The target is a glyoxalase-like domain-containing protein from Alphaproteobacteria, possibly one domain of it: MRFTLELDHLAVVARTLEEGCSYVEAVLGAELSSGGKHDDMGTHNKLLSLGPDVYLEVIAIDPSAPKPKHRRWFNLDTYVGAPRMMNWICRTDDLDAALEEAPPGSGREMWLTRGDMRWQMAVPEFGKLPFDDASPALIHWGNSAHPSGRLPDHGFRLVRLDVFHPRAGELVDAFPSINRLQTTSVREGPEKRLIATIATPEGNRILA

The starting binder is a nanobody (VHH), numbered sequentially along its chain: EVQLVESGGGLVQAGGSLRLSCVASGIVEQWALQAWYRQPPGNERDWVATISSKQKIHADSVKGRFTVSRDNAKNTLYLQMNSLEPEDTATYYCWDRITEIWGQGTLVTVSS

The predicted pose of the binder on its target:
Amino acid sequence: MRFTLELDHLAVVARTLEEGCSYVEAVLGAELSSGGKHDDMGTHNKLLSLGPDVYLEVIAIDPSAPKPKHRRWFNLDTYVGAPRMMNWICRTDDLDAALEEAPPGSGREMWLTRGDMRWQMAVPEFGKLPFDDASPALIHWGNSAHPSGRLPDHGFRLVRLDVFHPRAGELVDAFPSINRLQTTSVREGPEKRLIATIATPEGNRILA
Amino acid sequence: EVQLVESGGGLVQAGGSLRLSCVASGIVEQWALQAWYRQPPGNERDWVATISSKQKIHADSVKGRFTVSRDNAKNTLYLQMNSLEPEDTATYYCWDRITEIWGQGTLVTVSS
């Protein structure tokens, strides 16, 4: 194996952070923790721990930020509709090697910051990942501490992530390392969807 | 096929009240999560309130004035709107998470 690949976090996109957080909190019975601002992208977020190695992000355009010169990640510039689980993010120990395997259009390496954190991510030029964002975003934390270590852990856990796409077979053929992920499956379905089963203190819930 | 039908809109003076209803036609075995949205004239659709089995959550702009509720036996979602302001003028839509269906909307006009 030329690089490691692990599920890092899930992203719910919304037109506003208030709307996105209301959706997630109502589904899970949770209260999200403060996140921060992504100066380079003009976005902000709130977070929920899903254990020591995985978290959930709710992300939206930051209305207080100047418009960046480029398309925002997560296809946020054109997003319409209700909050939705849109993206999944995998971490790797070698972003260059992972990108050599990943489908074309998986992005360019960029250094990014949020607060005192600094990391690399492959950011697609037009904000959208291959296979309608069914292909995972790729992140490399380097020497930075993983965000889950700074989040309160209230007992929420990811049980399973199911990624659906009409061309799921093509995605897996193009990026075979995603078949080795624990708790994640990539399956054929009539439309692109991400469906997370999350264990909560009051039983399992579906976030989509 | 499930359809959502909003009703209860109309013309009301500022400070008045209205109660909106959203009835689901067809059988939805379980209401998991529903929301109210509104679209002011010439503007984008805005979130108003969300209801689930666990919580009712309102946008800050309507908190204390609007209350979302539902009657699962009648497959009906409600929005009680009190202390209406001209800024509340909009077409109000209900939305269901499971079906991802929007209703056709009901117009609320608040005169100053």

The site centres on a helical stretch of the target that includes E18, E19, S22, Y23, A26 and V27. The binder's framework meets one end, with Y37 hydrogen-bonding to target E19 and W47 lying against target E18, E19 and S22. Its CDR loops cover the other end and reach out to target A82, R193 and E202. Every structure and binding outcome here is computed, not measured.

With W95Q, is binding to the target tightened or loosened? Loosened, by the look of the prediction. In CDR3, W95 rests against target A82, which glutamine only grazes. Binder R97 shifts toward target A82 and P83 and gives up V27 and I206, while binder L33 loses target A26. The broad indole ring probably both covers the alanine and holds its neighbours in place. W95 stays.

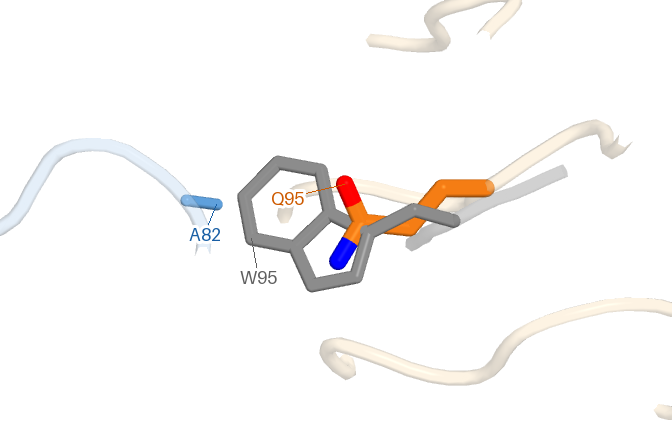
W95Q beside target A82, with the old side chain gray, the new one orange and target residues blue, as in all the close-ups. Dashes in these pictures mark polar contacts in a single prediction; the text counts only contacts that most of the models share.

Is the T50R version a better binder than the running best? No, it is predicted to be far poorer. T50, in CDR2, just brushes target S22 and A26. With arginine, the binder has no reliable placement, so no new contacts can be read. A long, charged side chain may not fit this close to the helix.

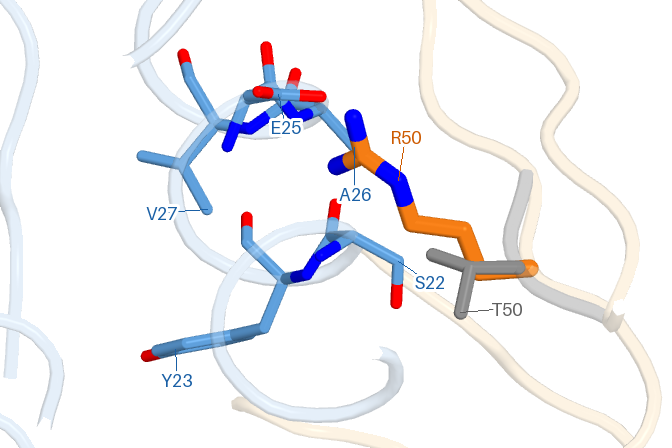
T50R laid onto the earlier design's pose, with target S22, Y23, E25, A26 and V27.

Does I57V render the binder less effective? Yes, less effective in the model. I57, also in CDR2, leans on target S22 and A26, and the valine variant's pose is uncertain. Valine is one carbon shorter and may lose some of that packing while offering nothing in return.

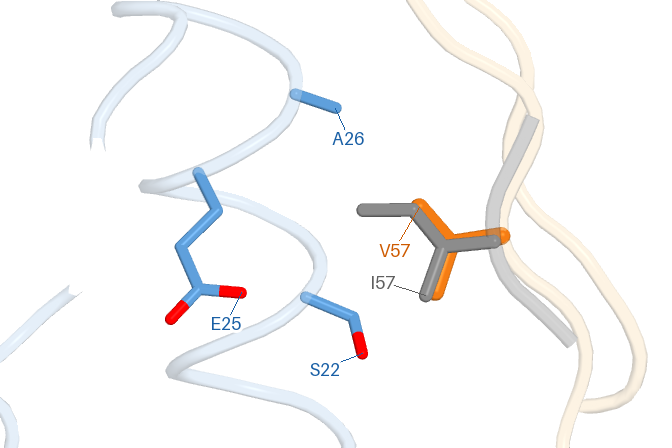
I57V near target S22, E25 and A26.

Is this binder improved by S52W+A59P? It appears not; predicted binding worsens sharply. In CDR2, S52 sits against target A26 and hydrogen-bonds to its backbone, while A59 hardly reaches target E18. The variant finds no convincing pose. Tryptophan could crowd the helix and proline could distort the binder's backbone, but the round cannot separate the two.

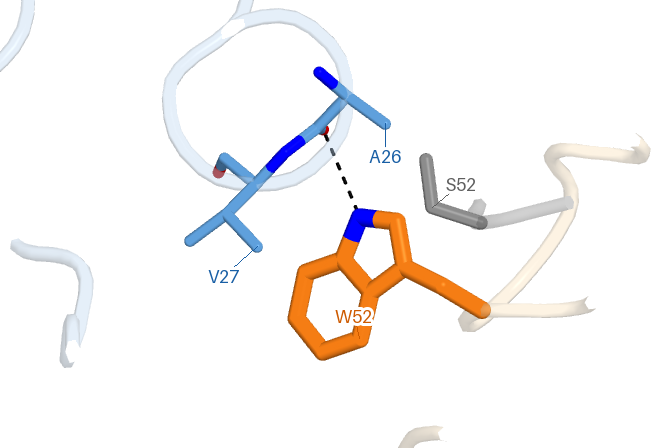
S52W near target A26 and V27.

With S52F+A59L, is binding tightened or loosened? Much loosened, the prediction suggests, with no dependable pose. Phenylalanine lacks the hydroxyl that serine offers target A26, and leucine adds bulk near target E18. The pair fares badly without any proline, which casts suspicion on a large ring at binder position 52 but does not isolate it.

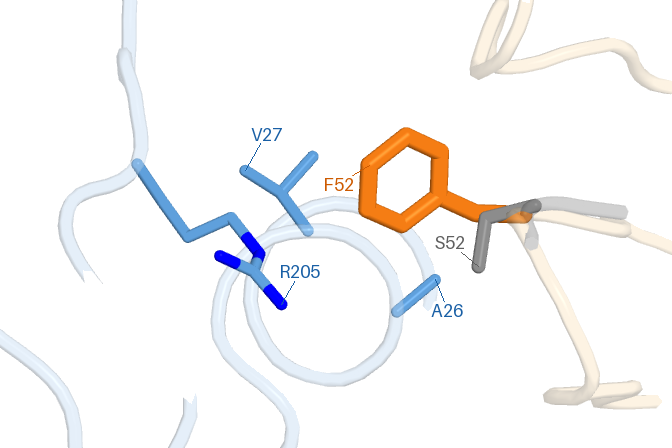
S52F near target A26, V27 and R205.

Is the T50E version a better binder than the running best? No, it is computed to be far poorer. Threonine's light touch on target S22 and A26 gives way to an unresolved pose. Since both charges do badly at binder position 50, the likely trouble is length or the burial of any charge there.

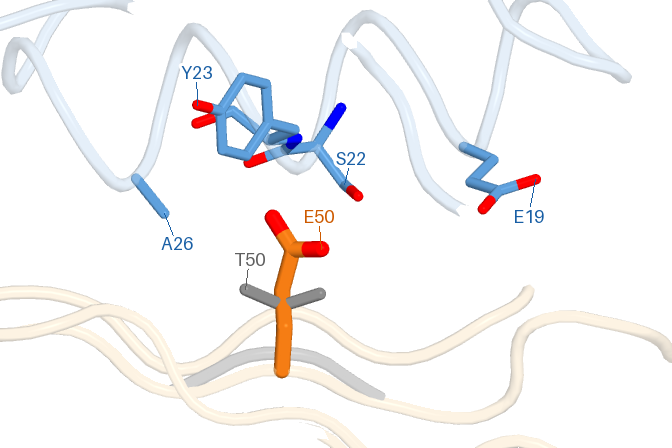
T50E laid onto the earlier design's pose, with target E19, S22, Y23 and A26.

Does T50S+E100R render the binder less effective? Yes, it is expected to be much less effective, and its placement is unclear. Serine removes a methyl group near target S22 and A26. E100, in CDR3, forms a salt bridge with target R193 while lying close to target E191. Arginine might suit that glutamate but would repel R193. Either swap could be responsible.

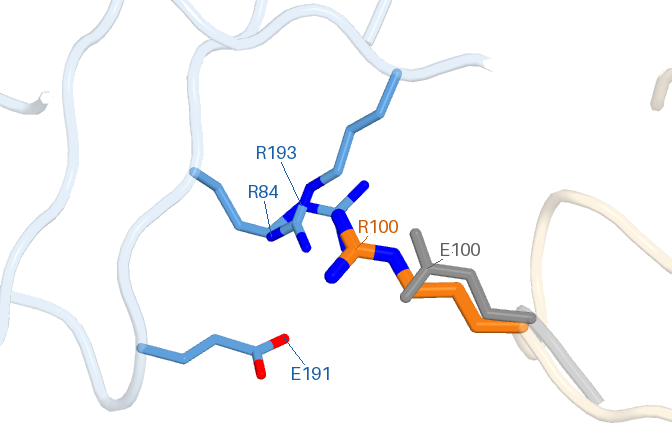
E100R laid onto the earlier design's pose, with target R84, E191 and R193.

Is this binder improved by I57V+R97E? It appears not; modelled binding falls steeply and no clear pose emerges. R97, in CDR3, lies along target Y23 and V27 and hydrogen-bonds to the backbone of target I206. Glutamate is shorter and cannot donate that bond. The pair fares worse than I57V alone, which suggests that R97E adds a cost of its own.

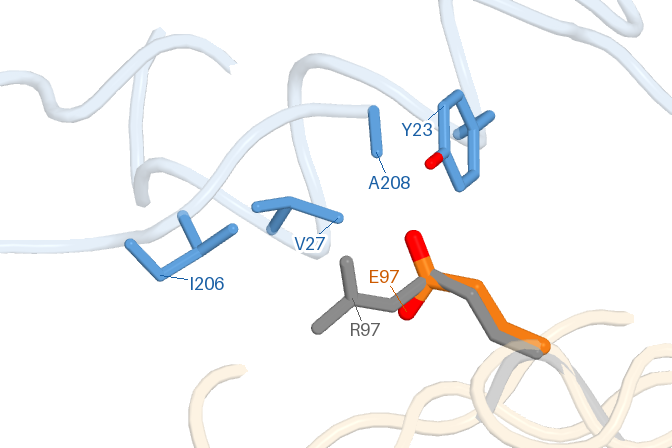
R97E laid onto the earlier design's pose, with target Y23, V27, I206 and A208.

With R97Q, is binding tightened or loosened? Seemingly neither, as the prediction is about level. Glutamine lets go of target V27 and I206, but still rests on target Y23 and now hydrogen-bonds to it. Binder position 97 therefore seems not to need a positive charge, and contact with Y23 may matter more. The starting design remains the running best.

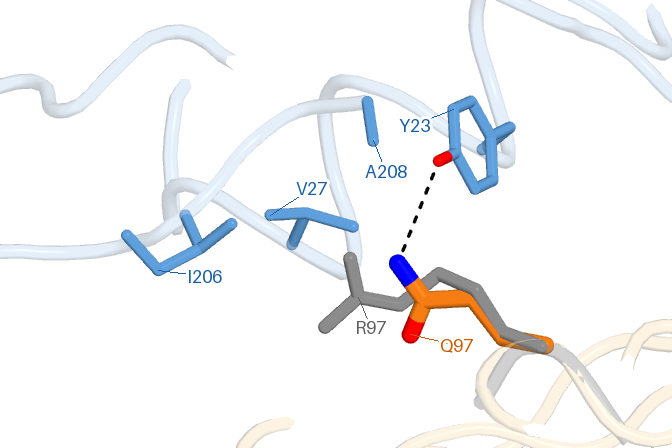
R97Q near target Y23, V27, I206 and A208.

Is the S52F version a better binder than the running best? No, it is predicted to be far poorer, with no trustworthy pose. This swap alone is thus enough for a large loss. Serine's snug, hydrogen-bonded seat on target A26 probably leaves too little room for a phenyl ring.

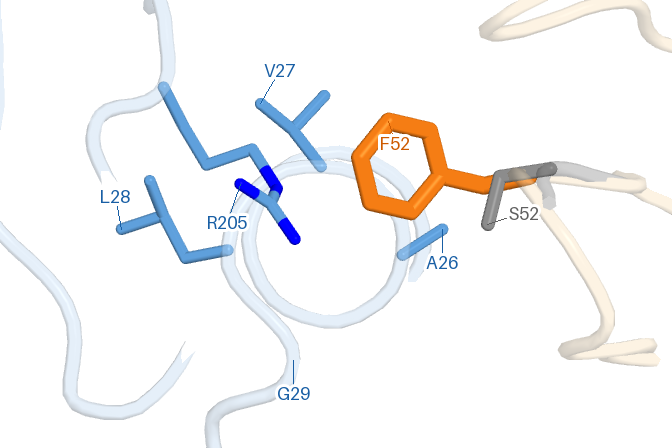
S52F laid onto the earlier design's pose, with target A26, V27, L28, G29 and R205.

Does R97T render the binder less effective? Yes, far less effective in the model, which cannot place it with confidence. Arginine and glutamine both extend to target Y23. Threonine is short and branches close to the backbone, so it plausibly falls short of that ring.

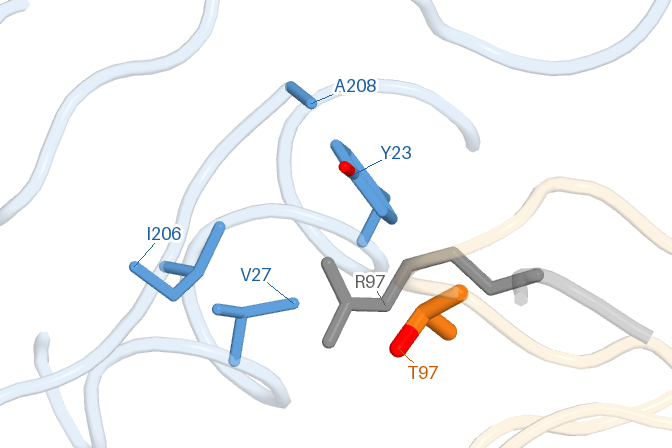
R97T near target Y23, V27, I206 and A208.

Is this binder improved by K54W+R97S? It appears not; predicted binding is much worse and the pose is in doubt. K54, in CDR2, forms a salt bridge with target E202, though it also sits near the like-charged target R205. Tryptophan removes both the attraction and the repulsion, while serine shortens the side chain facing target Y23. Their separate effects are unknown.

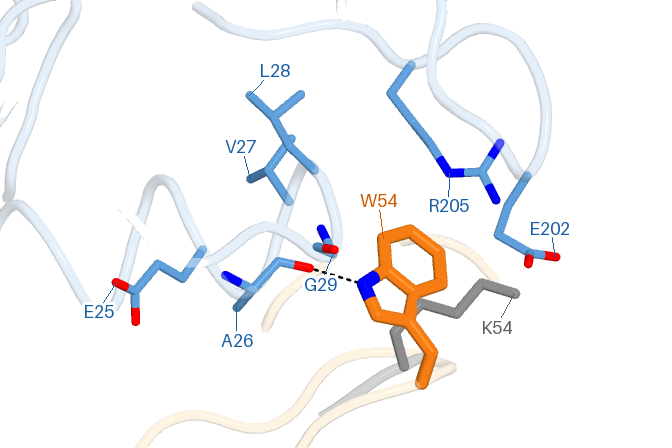
K54W near target E25, A26, V27, L28, G29, E202 and R205.

With S52F+I57A, is binding tightened or loosened? Greatly loosened, by the look of the model, again without a settled pose. Alanine removes most of the side chain that covered target S22 and A26. Any room this frees does not rescue the phenylalanine, which already does badly alone.

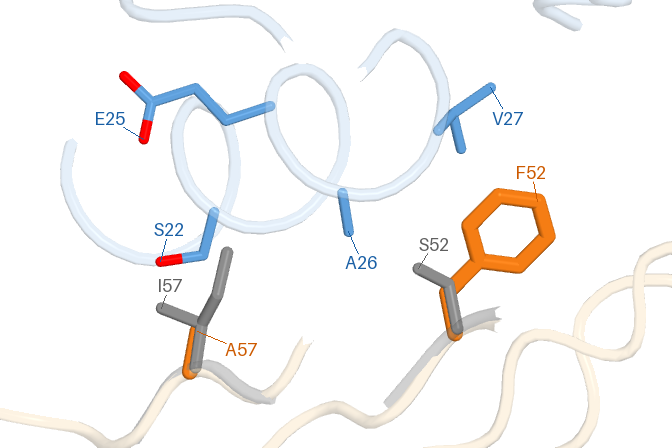
S52F+I57A near target S22, E25, A26 and V27.

Is the R97N+E100A version a better binder than the running best? No, it is computed to be far poorer and cannot be placed reliably. Asparagine has glutamine's amide but less reach toward target Y23, and alanine cannot form the salt bridge with target R193. Either loss, or both, could explain the result.

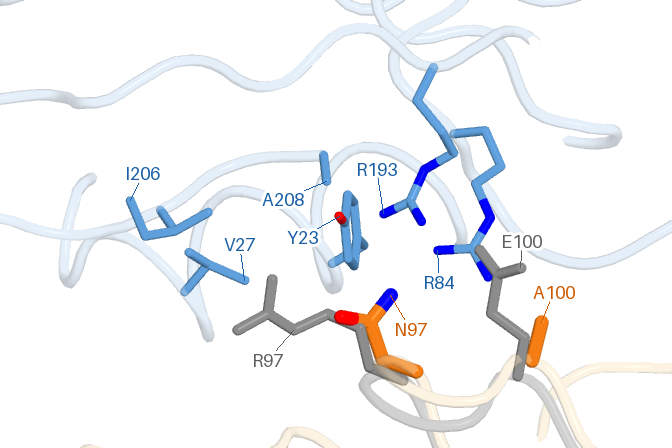
R97N+E100A near target Y23, V27, R84, R193, I206 and A208.

Does L33V+I57T render the binder less effective? No, it is predicted to be more effective. In CDR1, L33 lay against target Y23 and A26, whereas valine covers A26 and V27. Threonine trades the packing of I57 for a hydrogen bond to target S22. Elsewhere, binder D46 gains a salt bridge with target R15 and binder W95 reaches target Y23. Binder K54 no longer sits close to target R205, and binder S52 loses its hydrogen bond.

Threonine is about the size of the unhelpful valine at position 57, so its hydroxyl may matter, but the gain could equally come from L33V. Both swaps enter the new running best.

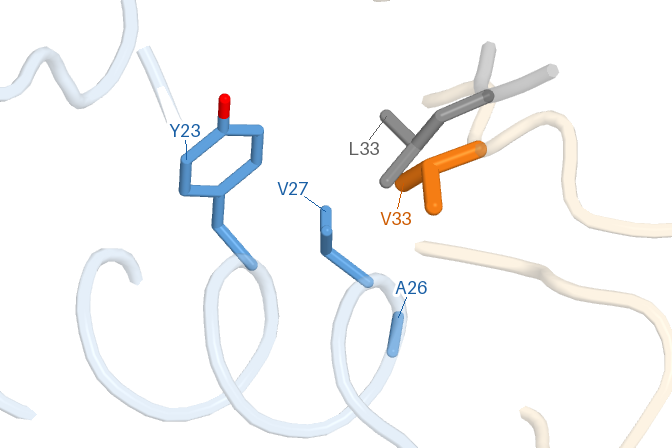
L33V near target Y23, A26 and V27.

Is this binder improved by Q55F? It appears so, on the computed result. Q55, in CDR2, only skims target S22, E25 and A26, while phenylalanine settles against target G29. Glycine has no side chain, so it can leave a flat patch of backbone for a ring to cover. That seems to outweigh the loss of binder T57's hydrogen bond to target S22. F55 is carried forward.

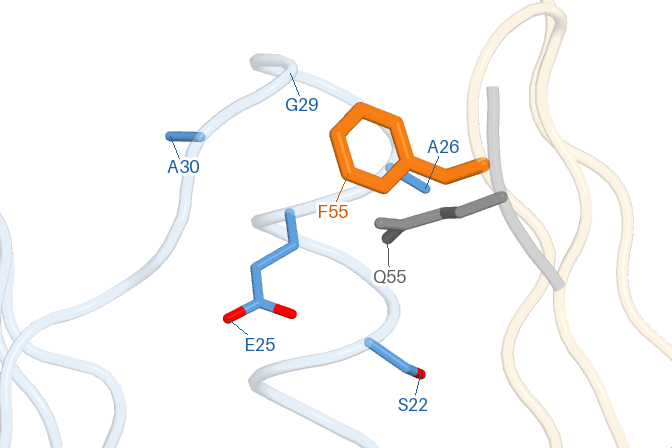
Q55F near target S22, E25, A26, G29 and A30.

With R97Y, is binding tightened or loosened? Tightened, by the look of the prediction. Tyrosine gives up arginine's contacts with target V27 and I206, keeps Y23, and adds A82 and P83. Its ring has the reach that threonine seemed to lack, and aromatic faces generally pack well against proline. Binder W95 loses target Y23, but binder T50 now presses on target S22, and binder F55 spreads onto target E25 and A30. Y97 joins the running best.

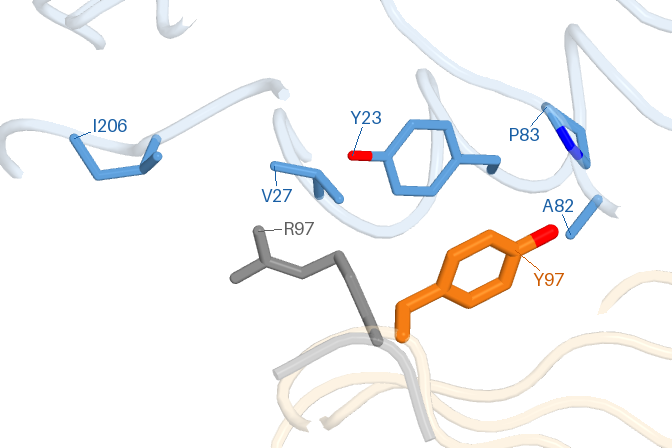
R97Y near target Y23, V27, A82, P83 and I206.

Is the S52L+Y97R version a better binder than the running best? No, it is predicted to be far poorer, with no credible pose. In the running best, S52 again hydrogen-bonds to the backbone of target A26, which leucine cannot do, and arginine removes the ring spanning target Y23, A82 and P83. Designs with R97 held a clear pose before, so leucine's bulk probably contributes, although it is never tried alone. Neither swap is kept.

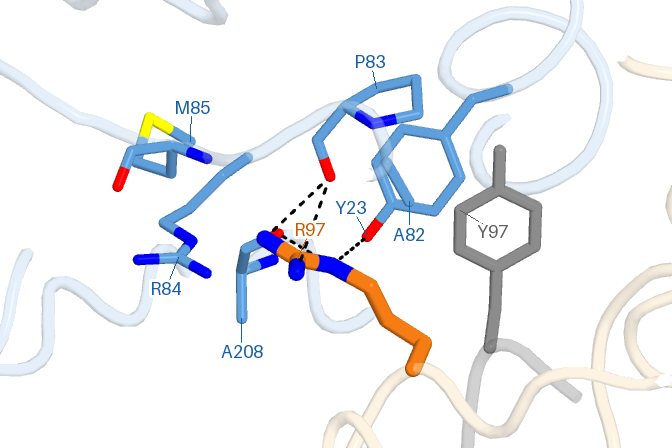
Y97R near target Y23, A82, P83, R84, M85 and A208.

The best design overall carries L33V+Q55F+I57T+R97Y. It is predicted to bind far better than the start, with a confidently modelled interface: EVQLVESGGGLVQAGGSLRLSCVASGIVEQWAVQAWYRQPPGNERDWVATISSKFKTHADSVKGRFTVSRDNAKNTLYLQMNSLEPEDTATYYCWDYITEIWGQGTLVTVSS

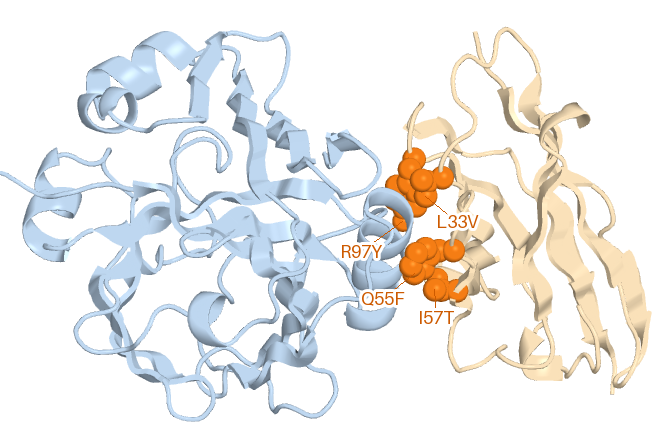
The whole final complex, with the target pale blue, the binder pale orange and the side chains that differ from the start as orange spheres.

For this target, the predictions favor small side chains against the helix and aromatic rings around it. At the centre, they favor binder T50 and S52, whose hydroxyls bond to target S22 and the backbone of A26 in the final model. V33, over target A26 and V27, and T57 are favored as a pair. Around them, binder F55 covers target E25, A26, G29 and A30, W95 rests on target A82, and Y97 bridges target Y23, A82 and P83.

The predicted interface also rests on contacts never tested singly. Binder Y37 and W47 hold the target's E18, E19 and S22 region, binder E44 and D46 pair with target R15, binder K54 with target E202, and binder E100 with target R84 and R193. Keeping these is the cautious choice.

The predictions argue against long, charged side chains at binder position 50, bulk at 52, valine at 57 on its own, glutamine in place of W95, and a short side chain such as threonine at 97.